Side-chain replacements in a minibinder against phosphopantetheine adenylyltransferase

A phenylalanine projecting from a helix was the landmark of this site on phosphopantetheine adenylyltransferase from Bacteroidota, an enzyme of coenzyme A biosynthesis. Beside it ran a target strand with which a 90-residue minibinder paired. The structures and the changes in binding all came from computational prediction, not from the bench.

Target sequence: MQRIAVFPGSFDPITKGHYDVICRAAELFDHIIVAVGVNSNKTYMFSLEQRMEWIRKTFEKRSNISVDSYEGLTVNYCKKVNARFILRGLRNPADFEFEKAVAQTNRKLMPELDTVFLLTSSGHSYISSSIVRDVIRNGGDYTLLVPDAVRI

Starting design: MRYEAVFEFSDGSTVTIVIIPVDDDSFVLIVYVSADGITVSIEIDENGNLRLVLTNPSGERLIAVFDPREERLAEVESTGGGRIRLRRLR

In silico complex, binder last:
Amino acid sequence: MQRIAVFPGSFDPITKGHYDVICRAAELFDHIIVAVGVNSNKTYMFSLEQRMEWIRKTFEKRSNISVDSYEGLTVNYCKKVNARFILRGLRNPADFEFEKAVAQTNRKLMPELDTVFLLTSSGHSYISSSIVRDVIRNGGDYTLLVPDAVRI
Amino acid sequence: MRYEAVFEFSDGSTVTIVIIPVDDDSFVLIVYVSADGITVSIEIDENGNLRLVLTNPSGERLIAVFDPREERLAEVESTGGGRIRLRRLR
């Protein structure tokens, strides 16, 4: 069975934190889908089309990483694409209980689905899209926080 | 290398944590919990070891420190009758 992992997020935009998690996990799976979740009730700084293009360019040299978008429950998307893994980065230990509860719920909905957590003591894992957006709004140098492909 | 740490509380409930050390400073974890109400605390300590503290609803604690360089549990503590096992997977 092919090991397919889904890495879900809004990616508004993709950050060096996202990049670091995906690259560290790349050898653990046959394929990683960077899955852009779409919620019509949510306001995004960048269009879906732009966010997906930045992800595509970021990973264009890695044949086992692709980008897609989806609506609704991540578990239903995982079923659709035959993914047995959800990849999550842990930014701080305090959030693990929330992530554990989500993972347990997802496993009840799809018993073959495992959530895989990446934990690191250093690196760029704490760089979030919200930090990047704040830097952009205040005229700062956002290019320090995102992959090279992300240029406004 | 993959490792399986099984935490068995005195009431028979279990938590299984698959541990995959990645690079010098990272871990990939998969956590399986057999019962509700078990709290799992996860951190990387100052020595780069993975510290796992599990507490069940009765307050029984199981503590393990995984040393990725020696690929073993450097510390094990149980406040009750529970036990912790580490197994190499492959």
């Amino acid at each position: 069975m092919q090991r397919i992992a889904v890495f879900p997020g809004s990616f508004d935009p993709i950050t060096k934190g996202h990049y670091d998690v995906i690259c560290r996990a790349a050898e653990l799976f046959d394929h990683i889908i960077v899955a852009v979740g779409v919620n019509s009730n949510k306001t995004y700084m960048f269009s879906l089309e732009q966010r997906m293009e930045w992800i595509r360019k970021t990973f264009e040299k890695r044949s086992n990483i692709s980008v897609d978008s989806y609506e609704g429950l991540t578990v239903n998307y995982c079923k659709k694409v035959n993914a047995r893994f959800i990849l999550r980065g842990l930014r701080n230990p305090a959030d693990f209980e929330f992530e554990k509860a989500v993972a347990q719920t997802n496993r009840k909905l799809m018993p073959e689905l495992d959530t895989v957590f990446l934990l690191t003591s250093s690196g760029h894992s704490y760089i979030s899209s919200s930090i990047v957006r704040d830097v952009i709004r205040n005229g700062g140098d956002y290019t320090l926080l995102v992959p090279d492909a992300v240029r406004i | 290398m993959r490792y399986e740490a099984v935490f068995e509380f005195s009431d028979g409930s279990t938590v299984t944590i698959v541990i995959i050390p990645v690079d010098d400073d990272s871990f990939v974890l998969i956590v399986y919990v057999s019962a509700d109400g078990i709290t799992v605390s996860i951190e990387i300590d100052e020595n780069g070891n993975l510290r796992l503290v599990l507490t069940n609803p009765s307050g029984e604690r199981l503590i393990a420190v995984f040393d990725p360089r020696e690929e073993r549990l450097a510390e094990v503590e149980s406040t009750g009758g529970g036990r912790i096992r580490l197994r190499r997977l492959r």

In the starting design, F27 and L29 on the binder's third strand made backbone hydrogen bonds with target L119 and F117. Binder V31, V40 and I42 gathered around the phenylalanine, target F96. At one end of the paired strands, binder D23, D25 and S26 met target R24, and at the other, binder Y32 lay against target R107 and D114. Each mutant was made from the running best and ranked against it.

The replacement L29P ranked far worse than the starting design. Binder L29 had been hydrogen bonded to target F117, backbone to backbone, and the mutant could not be placed reliably on the target. Proline has no amide hydrogen to donate and fits poorly within a strand, so it probably broke the pairing.

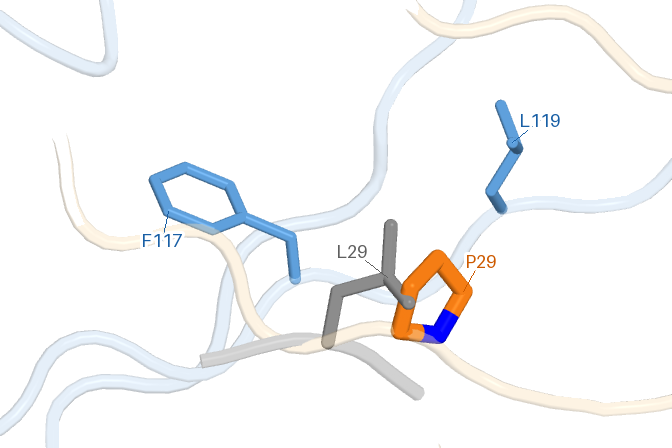
L29P laid onto the earlier design's pose near target F117 and L119, with the old side chain gray, the new one orange and the target's residues blue. Throughout, dashed lines are the polar contacts of just the one model drawn; the discussion ignores those that don't recur across predictions.

With D25L and S26N together, predicted binding was far weaker. Binder D25 had formed a salt bridge with target R24 and hydrogen bonds along T120, S121 and S122, while binder S26 had bonded to target R24 and T120. No trustworthy pose emerged for the mutant. Disruption of this polar network was a likely cause, though the two replacements could not be judged separately.

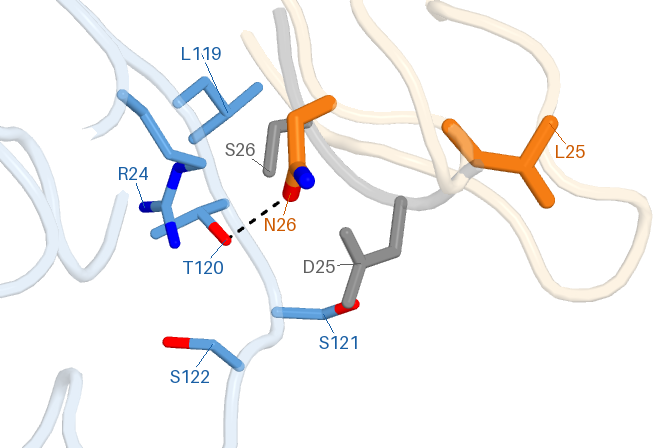
D25L and S26N with target R24, L119, T120, S121 and S122.

The mutant combining S26Q and Y32E ranked far worse, and its position on the target was uncertain. Glutamine may have been too long for the serine's place by target R24 and T120. Glutamate removed a ring that had rested on target R107 and D114, and would have put a negative charge near that aspartate. Either could have been responsible.

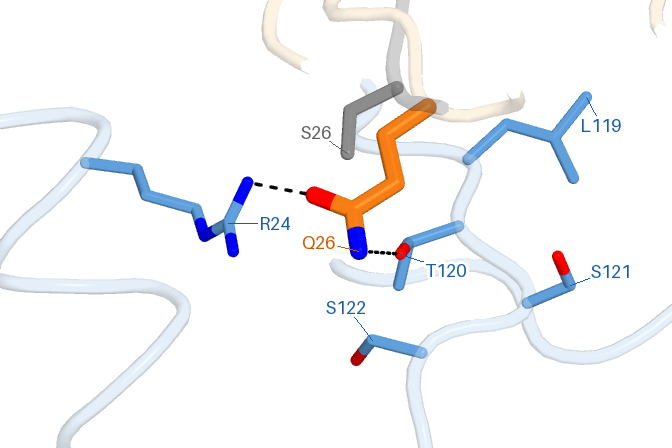
S26Q beside target R24 and the stretch from L119 to S122.

Pairing V40R with E43D was predicted to be strongly deleterious. Binder V40 had sat against target F96 and K100, whereas binder E43 only grazed target P93 and L119. There was no dependable model of the new complex, but I suspected the arginine, which would have brought a long, positive side chain into a hydrophobic contact beside a lysine.

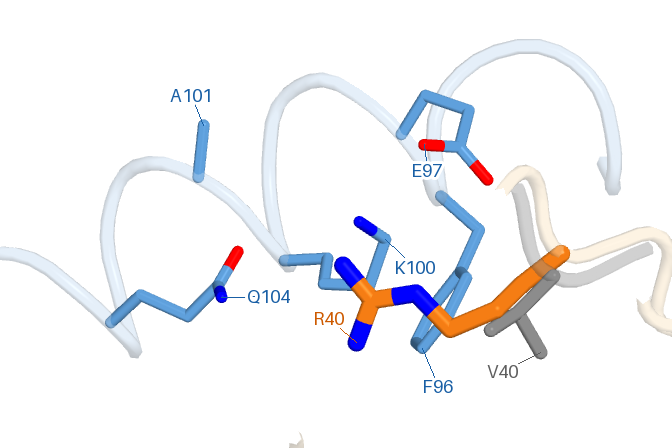
V40R laid onto the earlier design's pose, with target F96, E97, K100, A101 and Q104.

L29I with Y32I ranked worse, leaving the starting design as the running best. Binder I29 kept the backbone bond to target F117 and added packing against L119. Binder I32, however, hardly reached target R107 and lost the tyrosine's packing and hydrogen bond with D114. The contacts pointed to the missing tyrosine as the likelier cost.

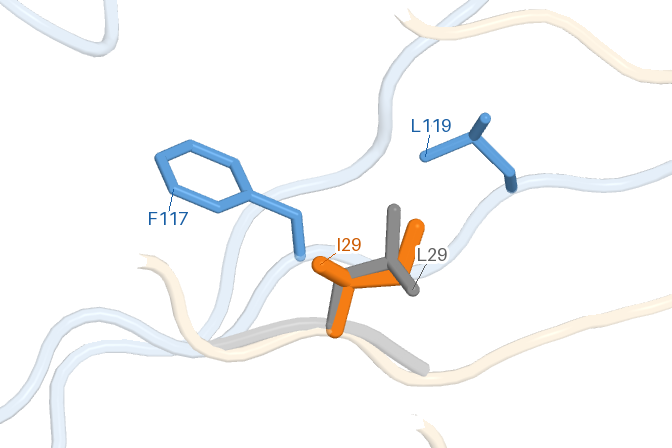
L29I next to target F117 and L119.

D25E ranked far better and became the running best. Like the aspartate, this binder loop glutamate formed a salt bridge with target R24 and backbone bonds with T120 and S121. It traded the hydrogen bond to target S122 for packing against R24 and S122 and a further bond to S121, while binder V28 gained contact with target L118. The replacement may have let the loop settle more comfortably, since the charge itself was unchanged.

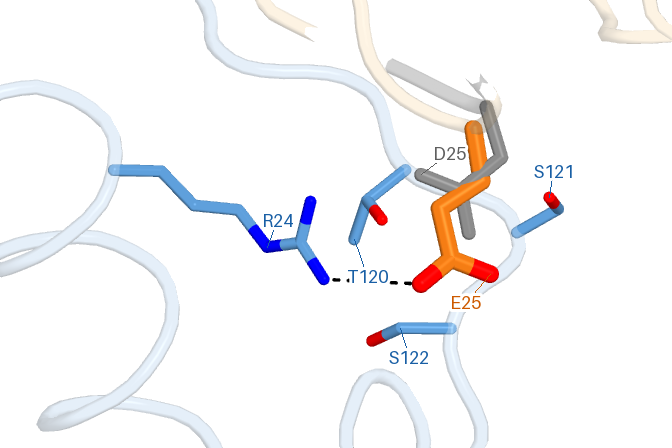
D25E with target R24, T120, S121 and S122.

Predicted binding was weaker with F27L. The backbone bond from this third-strand position to target L119 survived, but binder V40, on the next strand, lost its packing against target K100. The ring may have helped to hold the binder's own sheet in shape.

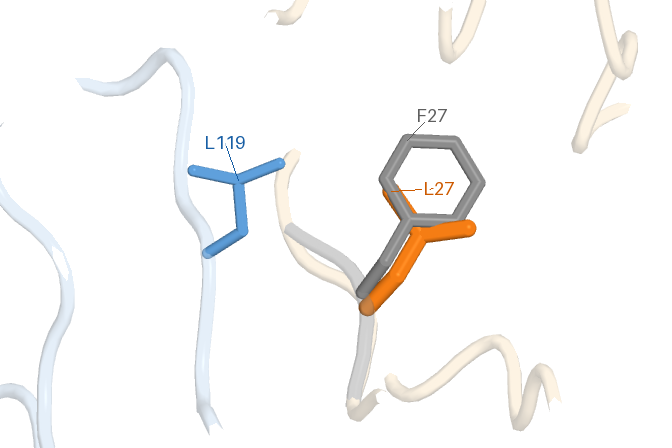
F27L beside target L119.

F27I, at the same position, ranked worse too. The backbone bond to target L119 was again intact, and the contacts offered no explanation. With both aliphatic replacements falling short, the running best kept its phenylalanine.

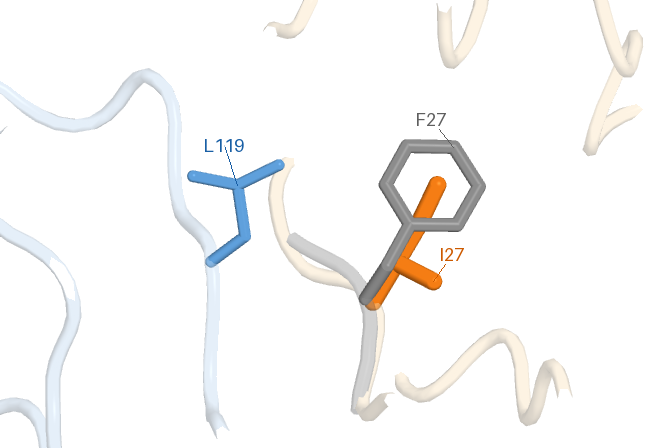
F27I beside target L119.

The double replacement V40I and I42P was predicted to be beneficial, and both were carried forward. These fourth-strand positions kept their partners, with binder I40 against target F96 and K100 and backbone bonded to E97, and binder P42 against target F96. Elsewhere, binder V31 gained a backbone hydrogen bond to target R107 and binder V33 came against target Q104, while binder E25 lost its packing on target S122 and binder S26 its bond to target R24. The sheet seemed to have shifted toward the target's helix, though neither replacement could be credited alone.

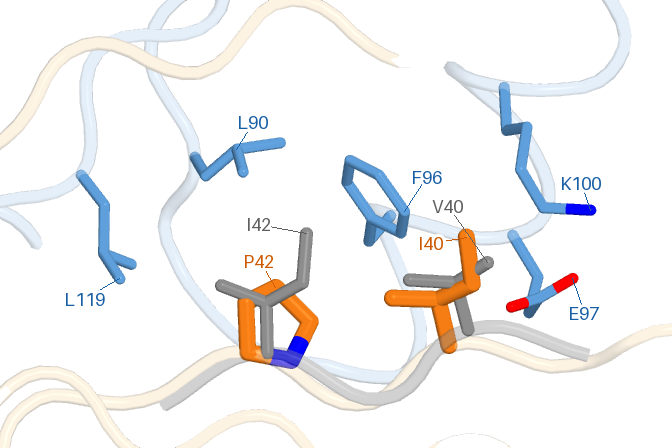
V40I and I42P with target L90, F96, E97, K100 and L119.

D23A, on the binder's second strand, ranked worse. Its salt bridge with target R24 gave way to a backbone hydrogen bond. Binder D24 took up a salt bridge with the arginine and binder S26 bonded to target T120, but binder E25 lost its own salt bridge along with backbone bonds to target T120 and S121. The aspartate therefore appeared to organize the neighboring loop as well as to supply a charge.

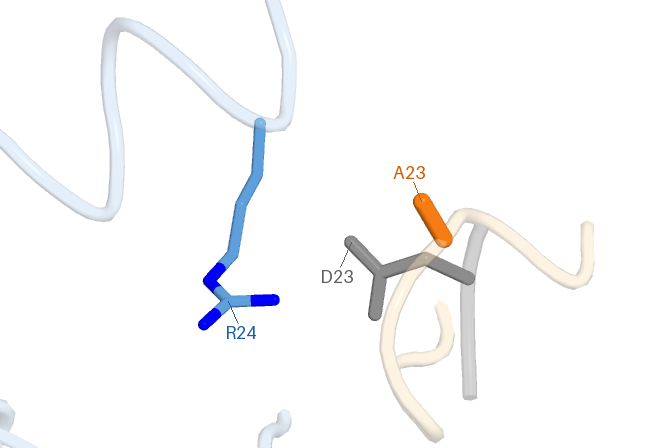
D23A next to target R24.

On its own, L29I was predicted to be neutral and was not kept. Binder I29 preserved the backbone bond to target F117 and added packing against F96, F117 and L119, and binder P42 reached target L119, so extra contacts did not guarantee a better rank. The result also suggested that Y32I had been the liability in the earlier pair, although the background had since changed.

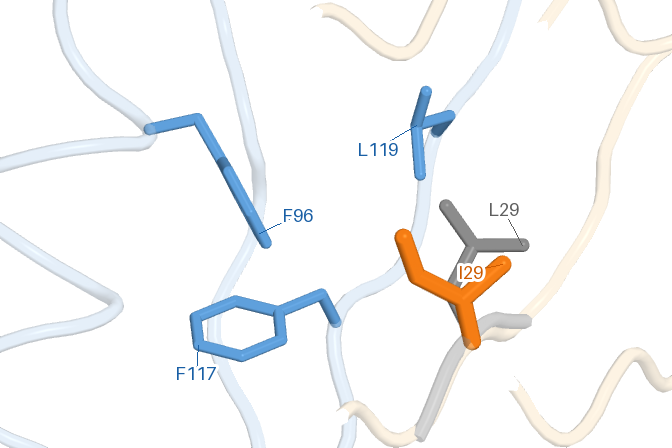
L29I among target F96, F117 and L119.

E25V with V33T ranked about the same as the running best, which stayed in place. Binder V25 gave up the salt bridge with target R24 but retained backbone bonds to T120 and S121 and leaned on S122, and binder S26 gained a bond to target T120. Binder T33 only brushed target Q104, where the valine had packed. Unless the replacements offset each other, a charge at position 25 was dispensable here, and the fit of the loop mattered more.

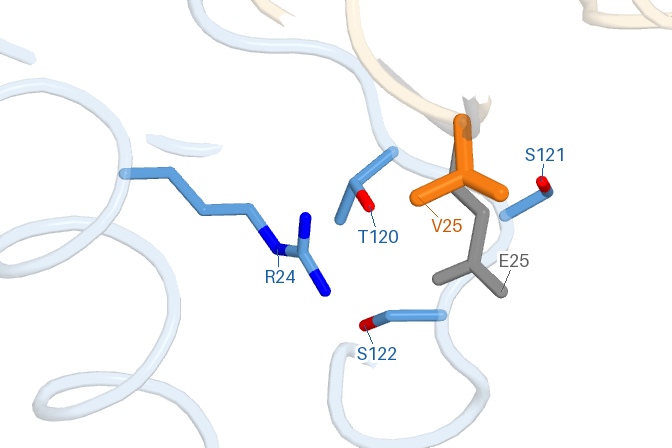
E25V with target R24, T120, S121 and S122.

P42A weakened predicted binding. The proline's contact with target F96 disappeared, and the alanine instead made a backbone bond with target A94, as binder E43 and I44 engaged target P93 and N92, respectively. These new contacts apparently did not make up for leaving part of the phenylalanine uncovered.

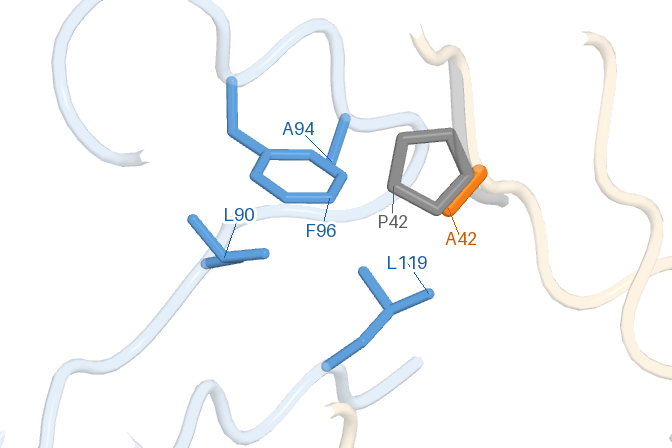
P42A with target L90, A94, F96 and L119.

The I44Y mutant ranked far worse. Binder I44, on the fourth strand, had rested against target L119, T120 and S121, and the tyrosine kept all of these while adding a hydrogen bond to the L119 backbone. The contacts did not account for so large a drop, although the bulkier ring may have been hard to accommodate.

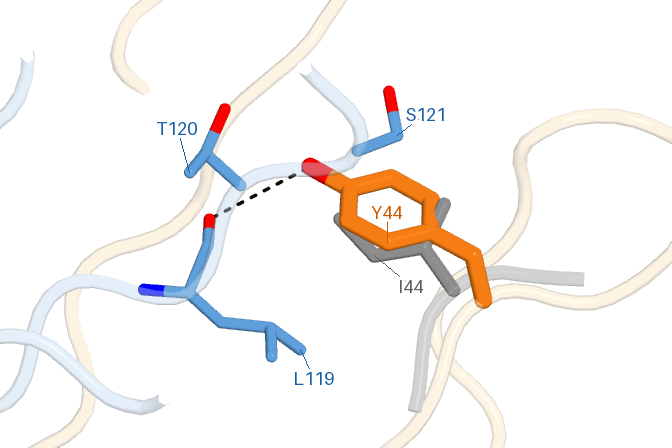
I44Y against target L119, T120 and S121.

V28A ranked better and was taken into the running best. The valine, on the binder's pairing strand, had packed against target L28, V116 and L118, whereas the alanine only skimmed these and F117. Meanwhile binder V22 came into contact with target L28. A smaller side chain plausibly let the neighboring binder strand approach the target's helix.

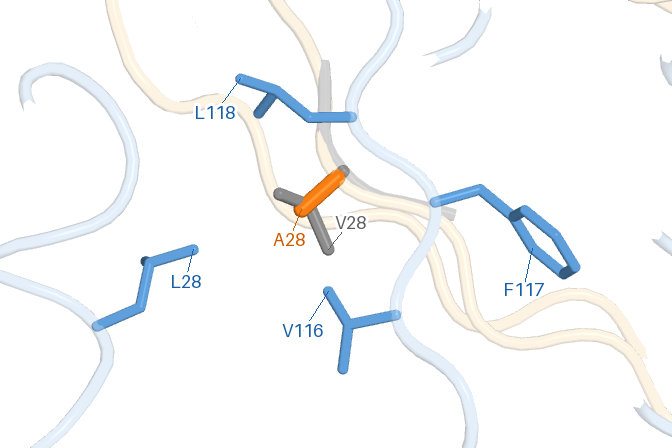
V28A facing target L28, V116, F117 and L118.

T39R left predicted binding essentially unchanged and was not adopted. Threonine and arginine at this fourth-strand position both lay against target E97. No salt bridge appeared despite the opposite charges, which may be why the arginine added nothing.

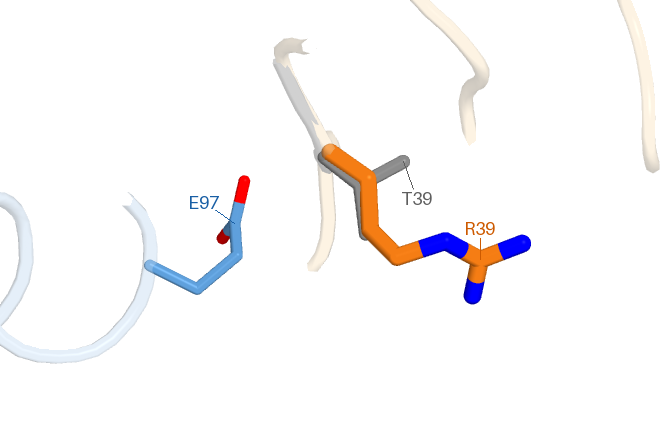
T39R beside target E97.

Together, I38K and P42Y were predicted to be deleterious. Binder K38 kept the loop's backbone bond to target K100. Binder Y42 spread from target F96 onto L90 and L119, and binder L29 and V31 gained packing on target L119 and F117, respectively. The richer contacts did not explain the result. Repulsion between the lysines or crowding by the tyrosine was possible, but the pair could not distinguish them.

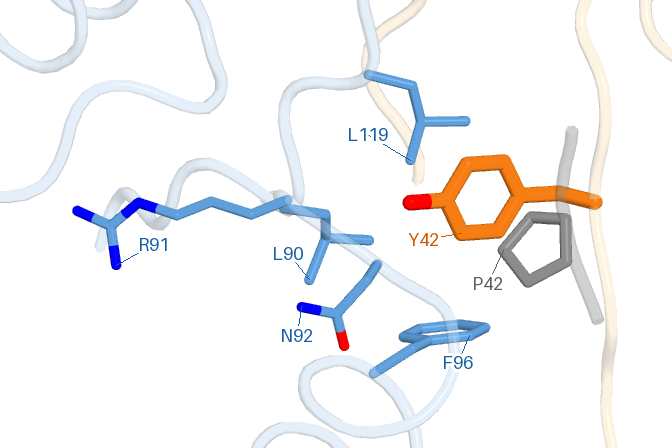
P42Y with target L90, R91, N92, F96 and L119.

The best design overall carried D25E, V28A, V40I and I42P. It ranked far better than the start, and its interface was predicted with confidence.

Final design: MRYEAVFEFSDGSTVTIVIIPVDDESFALIVYVSADGITISPEIDENGNLRLVLTNPSGERLIAVFDPREERLAEVESTGGGRIRLRRLR

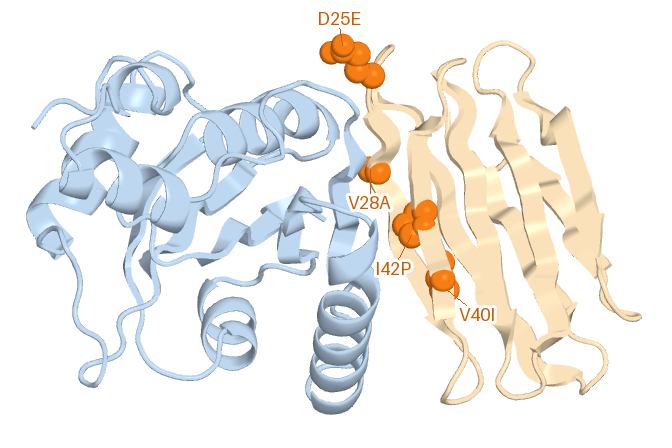
The whole final complex, with the target pale blue, the binder pale orange and the side chains that differ from the start as orange spheres.

What the predictions favored against this target was a binder strand paired through positions 27 and 29 with target L119 and F117. Along that strand they preferred phenylalanine to leucine or isoleucine at 27 and a small alanine at 28, and they accepted leucine or isoleucine at 29, but not proline. At one end they favored an aspartate at binder 23 for target R24, and a loop backbone bonded to target T120 and S121, with glutamate well ahead of aspartate at 25 and valine apparently tolerated. Binder S26, and binder Y32 against target R107 and D114 at the other end, looked worth keeping, though both were replaced only in double mutants.

Over target F96, the predictions favored compact hydrophobic side chains, best represented by isoleucine at binder 40 together with proline at 42, and they preferred isoleucine at 44 against target L119 to S121. The things to avoid were alanine at binder 23 or 42 and tyrosine at 44, and, less certainly, arginine at 40 and the combination of lysine at 38 with tyrosine at 42. Added bulk and added contacts were poor guides to stronger predicted binding, so the safer choice was a side chain that preserved the backbone pairing and fitted the space available.